# Editing a minibinder against a Lysobacter DUF1439 protein

The target is a DUF1439 domain-containing protein from Lysobacter sp., and the sequence shown may be just one domain of it.

Target sequence: MTGTRRAFLRSAALFSVAVYLSGCATLNAASALLGNQLVFSTPQLQEYLDRHYPRRYDAAGGLVDLTVSQPQISIPPDSSRLHLDFDVGIDGLGMRSDRHTGHFAITSGLRYDTRSHALYLEEPELESVQLPLLGDRMTTTGRELINGWLRDYARNEPVYRLEQRMLDTLGSRRVSGTLIQDGRVVIKLDR

The site combines strands, loops and helices. Much of it is hydrophobic, with charged and polar side chains toward one end. The binder is a 65-residue minibinder that meets the site mainly with its second helix, with some help from its first.

Starting design: NEEEERRKEIIERLIRMKERLEREYRRLAKRIKENGGSEALKKELHKVEQDMYIVSFLILILENQ

The two are predicted to dock like this:
């Protein structure tokens, strides 16, 4: 799985990047030229997530591995926040991810980071969680620990990264703001 | 029984890991405060914070079984 996945991802990533740049860059370049905005739809964010997940994390000093998988992003039509569902599997300490996977639903804002040219979650909050190990017994302490983990994870893991071709299209314009509107992500540009 | 004893051993191991992570957190935070944080030091602190949340959550799960 991992060896085949890695080889497939390298080949698919090169092909997908070429195809993506042609389609996505054309649409976003038109927006940048006409409205001083970059507009990203849910499918564009979803395709980025599909390319970069599942991800495996060595955790707890090597005692477990966490696998974050199947991220599904949505933006409700009247919401200023996105919704993200995903799974976290645990391997180690007698646990196996095929039987020990939690399902998480969160809401979040978005921020643009000018240094990395990427969109990150902003102020993510746990909306619901289903854990096979705890069932309906999630405590206040447990929710606080998950929210702490989410906030730290969000600071360091992008949900979208602008590619060099898009950056070249923007030229010297700077990002002045990011908002979620009408089921889309809008990055506003300065003149 | 044997499973209960194993569970207790795992919890004890996690508690020791948590104590180690707390010491490392304080050490890194002090270095960042005194010398300014390089990107490498900030990433190291981030990893320690993640592990502290995860270890604390694992202890909670195992204590409630």
């Amino acid at each position: 799985m991992t060896g085949t996945r890695r080889a497939f991802l390298r080949s698919a990533a090169l092909f997908s990047v070429a195809v993506y740049l042609s389609g996505c860059a054309t649409l976003n370049a038109a927006s940048a030229l006409l409205g001083n905005q970059l507009v990203f739809s849910t499918p564009q964010l979803q395709e980025y997530l599909d390319r970069h997940y599942p991800r495996r994390y060595d955790a707890a000093g090597g005692l477990v591995d966490l696998t974050v998988s199947q991220p599904q992003i949505s933006i409700p039509p009247d919401s200023s926040r996105l919704h993200l569902d995903f799974d976290v599997g645990i391997d180690g300490l007698g646990m196996r991810s095929d039987r020990h996977t939690g399902h998480f639903a969160i809401t979040s804002g978005l921020r643009y980071d000018t240094r990395s040219h990427a969109l990150y979650l902003e102020e993510p909050e746990l909306e619901s969680v289903q854990l096979p190990l705890l069932g309906d017994r999630m405590t206040t302490t447990g929710r606080e620990l998950i929210n702490g983990w989410l906030r730290d994870y969000a600071r360091n893991e992008p949900v979208y990264r602008l590619e060099q071709r898009m950056l070249d299209t923007l030229g010297s314009r700077r990002v002045s703001g990011t908002l979620i509107q009408d089921g889309r992500v809008v990055i506003k540009l300065d003149r | 029984n044997e499973e209960e004893e194993r569970r207790k051993e795992i919890i004890e191991r996690l508690i020791r890991m948590k104590e180690r992570l707390e010491r490392e957190y304080r050490r890194l935070a002090k270095r960042i405060k005194e010398n300014g944080g390089s990107e490498a030091l900030k990433k190291e602190l981030h990893k320690v914070e993640q592990d502290m949340y995860i270890v604390s959550f694992l202890i909670l799960i195992l204590e409630n079984q």

All structures and changes in binding described here come from computer prediction, and none is a laboratory measurement. Each variant is made from, and compared with, the best design so far, called the parent.

## S56A/L58F

What happens when the binder's second helix takes S56A and L58F together? The variant is predicted to bind better, and it becomes the parent.

Ala56 rests against the target's Leu145, as serine did. The larger change is at position 58, where leucine packed against the target's Val64 and phenylalanine also reaches Ile90, Asp91, Gly92 and Met95. The ring plausibly fills a largely nonpolar space, while alanine suits both a helix and a leucine neighbour. Because the edits arrive together, neither can be given the credit alone.

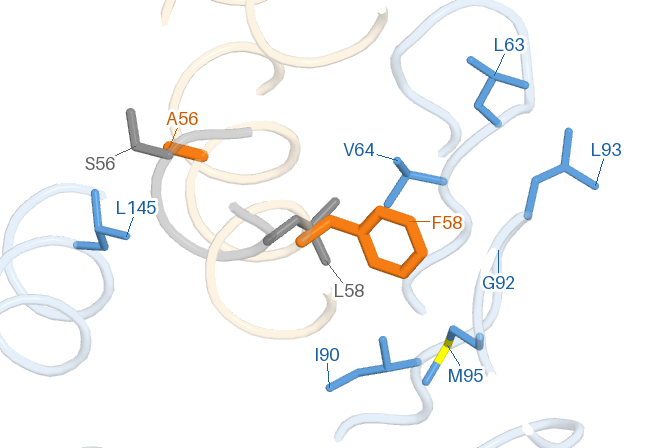
L58F and S56A are shown near the target's Val64, Ile90, Met95 and Leu145, with old side chains gray, new ones orange and target residues blue. Here and below, any dashes link polar atoms that lie close in one sampled model; the discussion ignores those that don't recur across predictions.

## D51E

Does D51E, which keeps the charge and adds one methylene, make a difference? Predicted binding is greatly reduced, so Asp51 stays.

The binder's Asp51 packs against the target's Ala59, whereas glutamate hydrogen-bonds to the backbone of the target's Ala60. Farther along, the binder's Glu39 loses its salt bridge to the target's Arg115, and its His46 loses a hydrogen bond to the target's Asp152. The longer side chain may nudge the helix in this parent, though the local contacts hardly explain so large a drop.

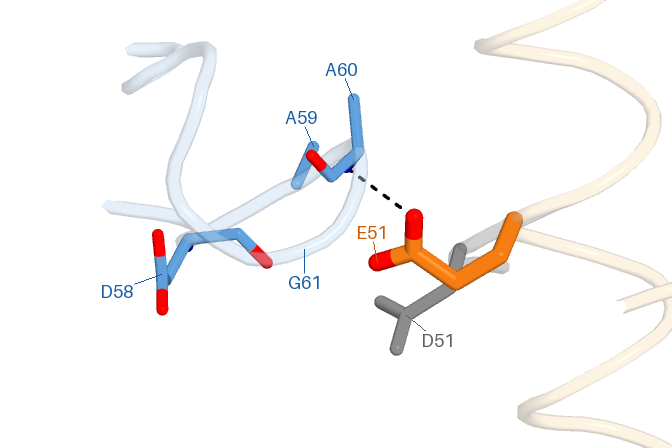
D51E is shown beside the target's Asp58, Ala59, Ala60 and Gly61.

## L60N

How does the binder fare with L60N, near the end of its second helix? It is predicted to bind worse, and the edit is dropped.

Leu60 only grazes the target's Leu134, Gly142 and Leu145. Asparagine instead hydrogen-bonds to the target's Thr139 and lies against Thr141. That bond probably does not repay the cost of taking a polar amide out of water beside a greasy patch, and asparagine is also a poorer helix former than leucine.

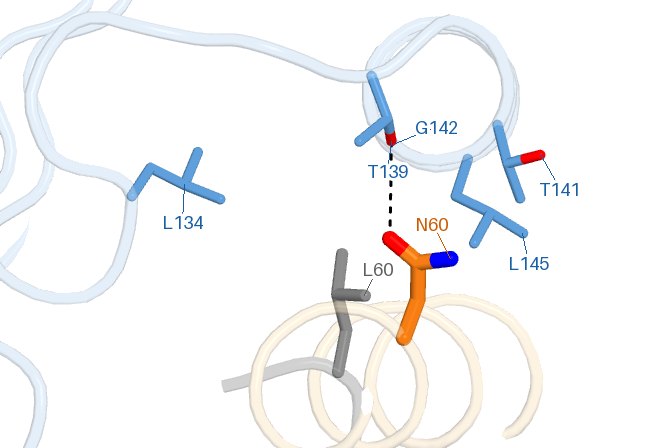
L60N is shown among the target's Leu134, Thr139, Thr141, Gly142 and Leu145.

## L14W/Q65Y

What follows from L14W/Q65Y, which adds aromatic rings to the binder's first helix and its C-terminus? Predicted binding falls sharply, and the parent is kept.

In the parent, Leu14 leans on the target's Leu63, while Gln65 lies against the target's Met95 and Arg96 and hydrogen-bonds to the Arg96 backbone. The variant cannot be placed reliably on the target, so there are no new contacts to read. Tryptophan may crowd the binder's helices, or tyrosine may fit the target loop poorly, but the pair cannot be untangled.

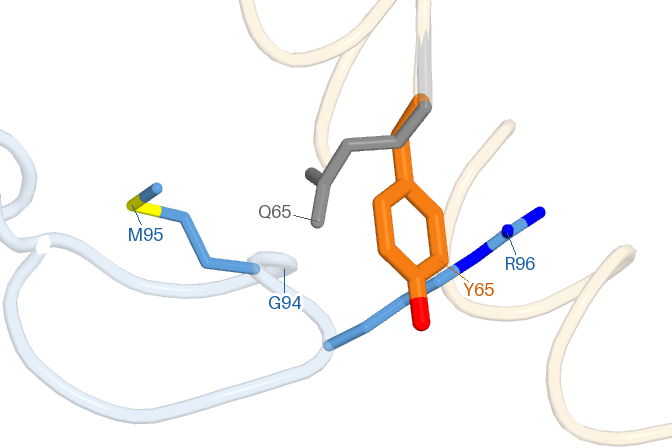
Q65Y is shown near the target's Gly94, Met95 and Arg96, with the variant laid onto the parent's pose.

## V55I/L60E

What is the effect of V55I/L60E, both in the binder's second helix? This variant is predicted to bind worse and is set aside.

Val55 only brushes the target's Ala59 and Ala60, and isoleucine makes firmer contact with the latter. The binder's Glu60 behaves much as asparagine did, hydrogen-bonding to the target's Thr139 and touching Thr141. The resemblance suggests that a polar side chain at position 60 is again the problem, although a share for V55I cannot be excluded.

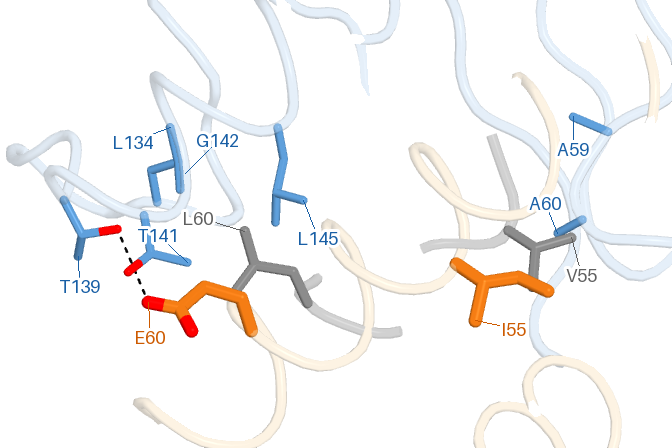
V55I and L60E are shown with the target's Ala59, Ala60, Leu134, Thr139 and Thr141.

## A56Q/F57Y

How does the interface respond to the neighbouring edits A56Q and F57Y? Predicted binding is much reduced, and neither is carried forward.

The parent's Ala56 touches the target's Leu145, and its Phe57 nestles among the target's Leu131, Met138, Leu145 and Ile146. No dependable bound arrangement emerges for the variant. Tyrosine would bring a hydroxyl into a hydrophobic pocket, and glutamine would add bulk beside Leu145. Either could be responsible.

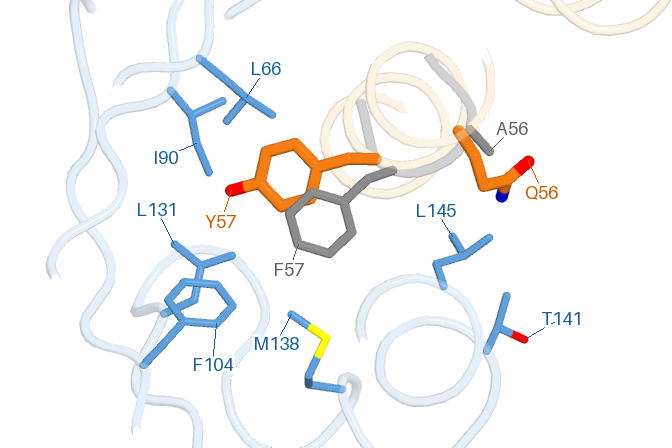
A56Q and F57Y are shown near the target's Leu131, Met138 and Leu145, with the variant laid onto the parent's pose.

## A56Y

What does A56Y do on its own? The design is predicted to bind far worse, so Ala56 remains.

Tyrosine meets the target's Leu145, just as alanine does, and finds no further partner for its ring. Elsewhere, the binder's Arg13 leaves the target's Leu63, and its Glu39 loses the salt bridge to the target's Arg115. A likely reading is that position 56 has room only for a small side chain, which would also fit the result with glutamine.

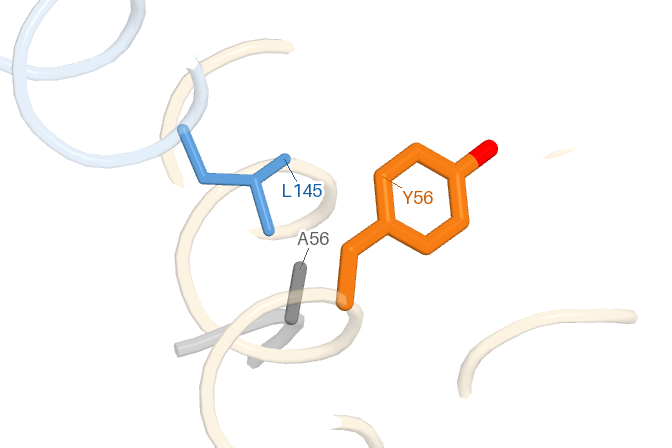
A56Y is shown next to the target's Leu145.

## F58H

Does it matter if F58H gives the binder a smaller, more polar ring? Predicted binding is essentially unchanged, and the parent keeps Phe58.

Histidine retains contact with the target's Val64 and Gly92 but gives up Ile90, Asp91 and Met95. In exchange, it packs against the target's Leu93 and hydrogen-bonds to its backbone. The trade appears to be even, suggesting that this space accepts a polar ring when a backbone partner is within reach.

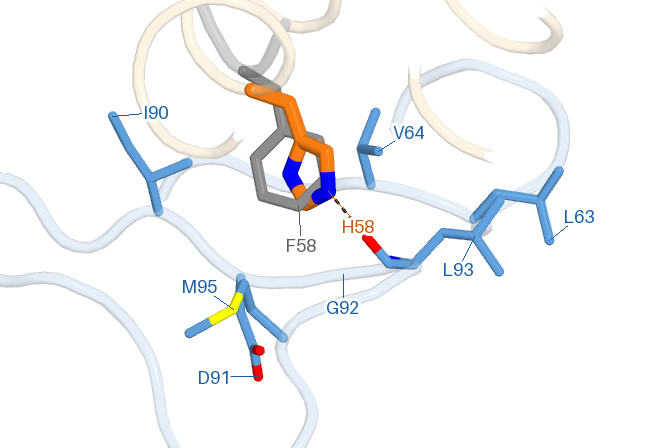
F58H is shown among the target's Val64, Ile90, Gly92, Leu93 and Met95.

## L62R

What comes of L62R, in the last turn of the binder's second helix? Predicted binding is reduced, and Leu62 is retained.

Leucine lies against Gly94 and Met95 in a target loop. Arginine loses both contacts and merely skims the target's Leu93. Its charged tip finds no acidic partner, so the edit seems to surrender nonpolar packing for little in return.

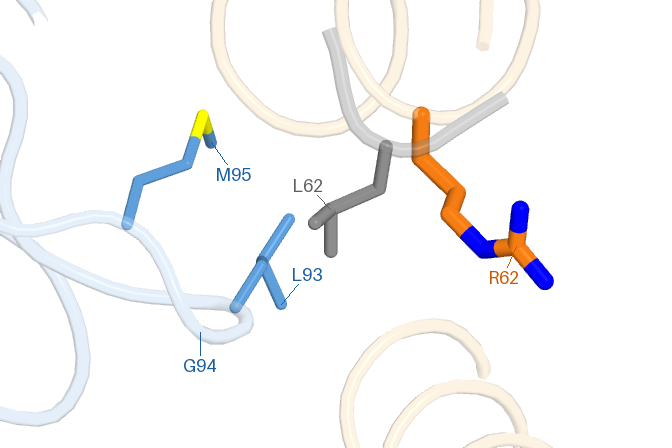
L62R is shown beside the target's Leu93, Gly94 and Met95.

## E49T

What happens when E49T removes a negative charge from the binder's second helix? Predicted binding improves, and this variant is the new parent.

Glu49 forms a salt bridge with the target's Arg155, but it also sits close to the target's Asp152, which carries the same charge as it does. Threonine stays in contact with Asp152 and gives up both electrostatic interactions. Relief of the repulsion apparently outweighs the lost salt bridge.

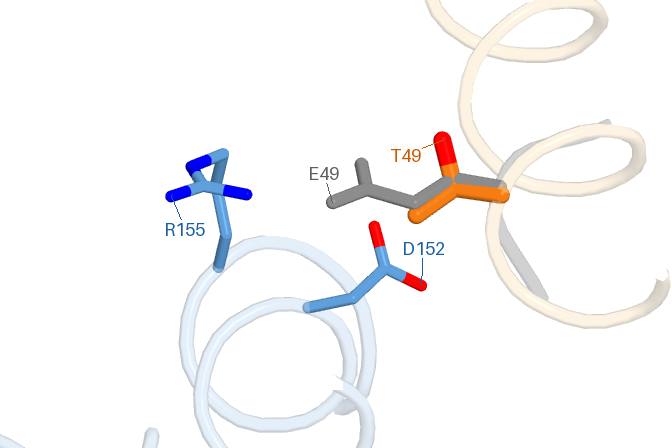
E49T is shown with the target's Asp152 and Arg155.

## H46R

How does H46R play out, one helical turn away? The variant is predicted to bind much worse, leaving His46 in place.

The binder's histidine hydrogen-bonds to the target's Asp152, Asn156 and Glu157. Arginine might seem a natural match for those acids, yet it keeps only the contact with Asn156. The binder's C-terminal residues also lose packing against the target's Met95 and Leu134. The compact imidazole probably fits this polar cluster in a way that a long, flexible side chain cannot.

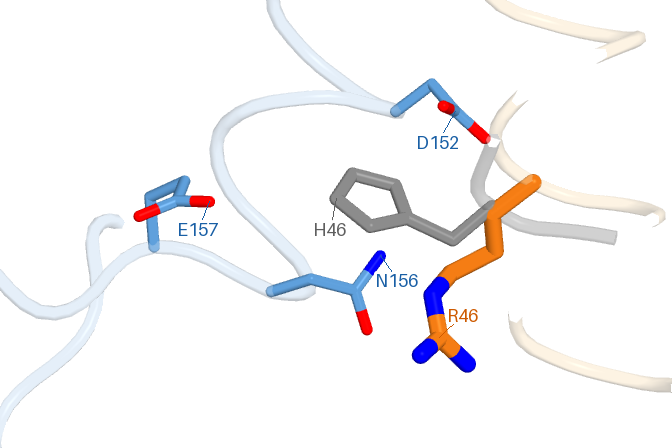
H46R is shown near the target's Asp152, Asn156 and Glu157.

## K47Y

What about K47Y, at the next binder position? Predicted binding stays about the same, and the edit is not adopted.

Lys47 hydrogen-bonds to the backbone of the target's Asp58, while tyrosine makes no lasting contact with the target. The lysine's bond therefore seems to contribute little, as is common for flexible side chains at the edge of an interface.

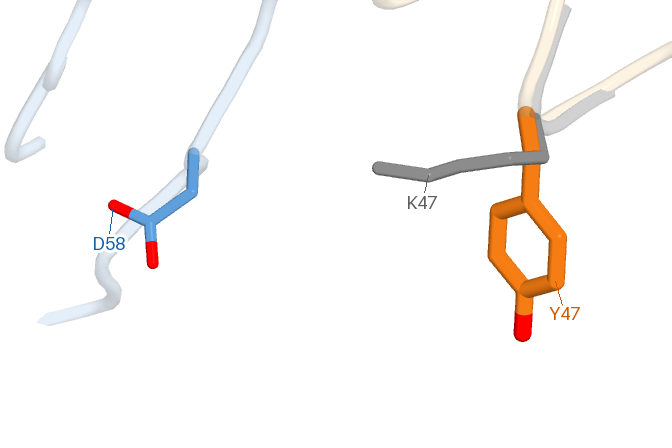
K47Y is shown beside the target's Asp58.

## L60F

What does L60F do at the position already tried with asparagine and glutamate? It is predicted to bind better, and Phe60 passes into the parent.

Where leucine made only glancing contact, phenylalanine packs against the target's Leu134, Met138, Thr141 and Gly142. The binder's Asn64 also gains a backbone hydrogen bond to the target's Arg137. Taken together, the variants at position 60 suggest that covering this patch with a broad nonpolar ring is worth more than a hydrogen bond to the target's Thr139.

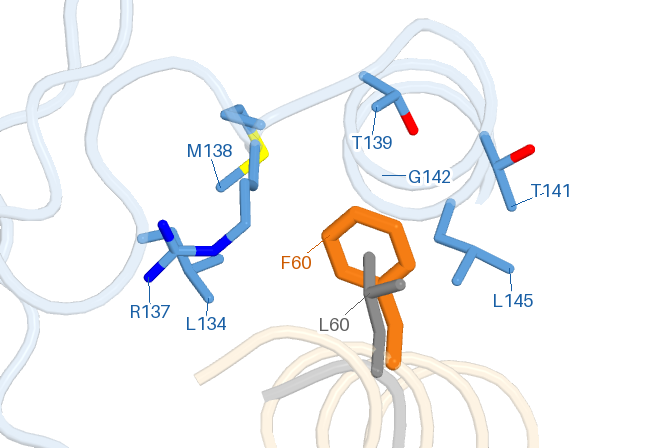
L60F is shown among the target's Leu134, Met138, Thr141 and Gly142.

## V55D/L62K

What results from V55D/L62K, which puts opposite charges on the binder's second helix? Predicted binding drops steeply, so the parent stands.

Asp55, like valine, scarcely reaches the target's Ala60. Lys62 hydrogen-bonds to the backbone of the target's Leu93 but abandons leucine's packing on Gly94 and Met95, and the binder as a whole shifts. The lost packing echoes L62R, though an unpaired charge at position 55 may also contribute.

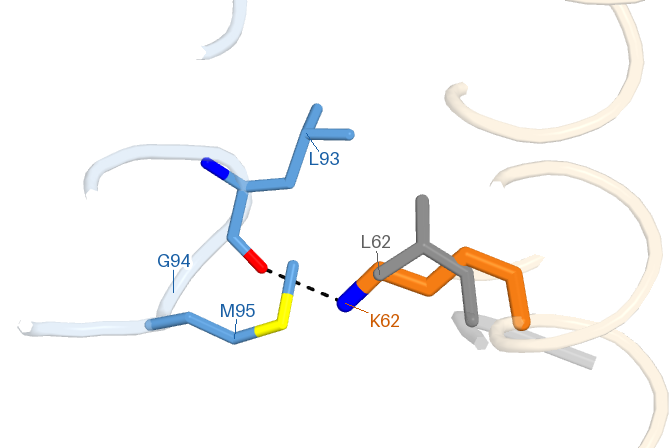
L62K is shown near the target's Leu93, Gly94 and Met95.

## D51E/Q65M

How does D51E fare on the current parent when combined with Q65M? Predicted binding is about level, and neither edit is kept.

The binder's Asp51 now barely reaches the target's Ala59, whereas glutamate packs against it and hydrogen-bonds to the target's Ala60 backbone. Met65 keeps contact with the target's Leu133 but loses glutamine's hydrogen bonds to Gly94 and Arg96 and its packing on Met95 and Arg96. The earlier penalty for D51E may depend on the parent, or Q65M may offset it; this variant cannot tell us which.

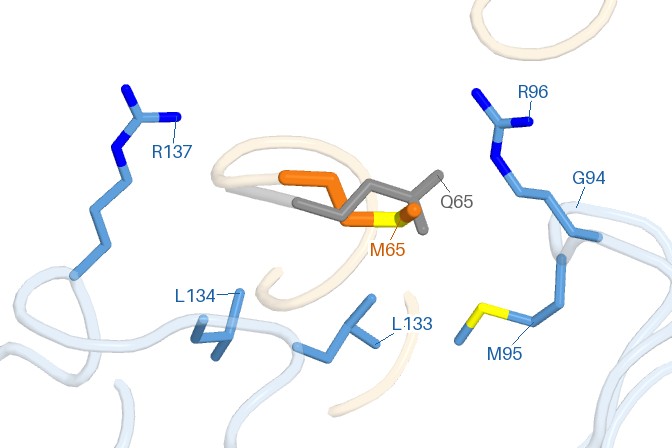
Q65M is shown with the target's Gly94, Met95, Arg96 and Leu133.

## The resulting design

The best design carries E49T/S56A/L58F/L60F. It is predicted to bind far better than the starting design, and its interface is modelled with confidence.

Final design: NEEEERRKEIIERLIRMKERLEREYRRLAKRIKENGGSEALKKELHKVTQDMYIVAFFIFILENQ

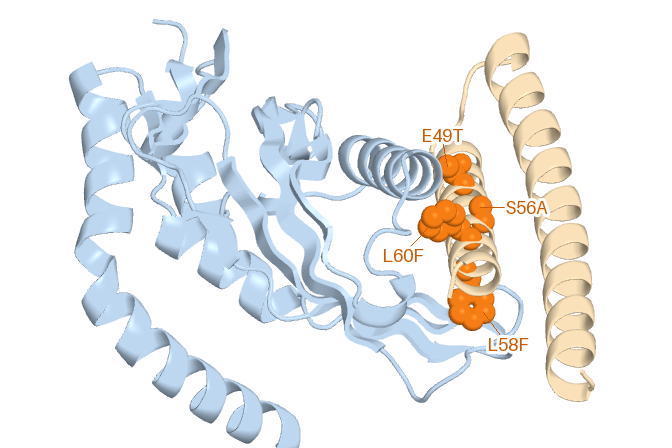
The whole final complex is shown with the target pale blue, the binder pale orange and the side chains that differ from the start as orange spheres.

## What this target wants from a binder

The predictions favor a helix with a broad hydrophobic face. The binder's Phe57 and Phe60 cover the region around the target's Met138 and Gly142, while its Phe58, for which histidine can stand in, lies by the target's Val64 and Gly92. The binder's Tyr53, Ile54 and Ile61 complete this face, although they are never varied. Leucine suits position 62, against the target's Met95, and a small residue suits position 56, against its Leu145.

At the polar end, the predictions favor histidine at binder position 46 and an uncharged residue such as threonine at 49, beside the target's Asp152. Position 47 appears tolerant, while glutamate at 51 is a risk that depends on context. They disfavor arginine at 46, bulk at 56, polar side chains at 60 and positive charges at 62. On this surface, a new hydrogen bond is not in itself a sign of better predicted binding.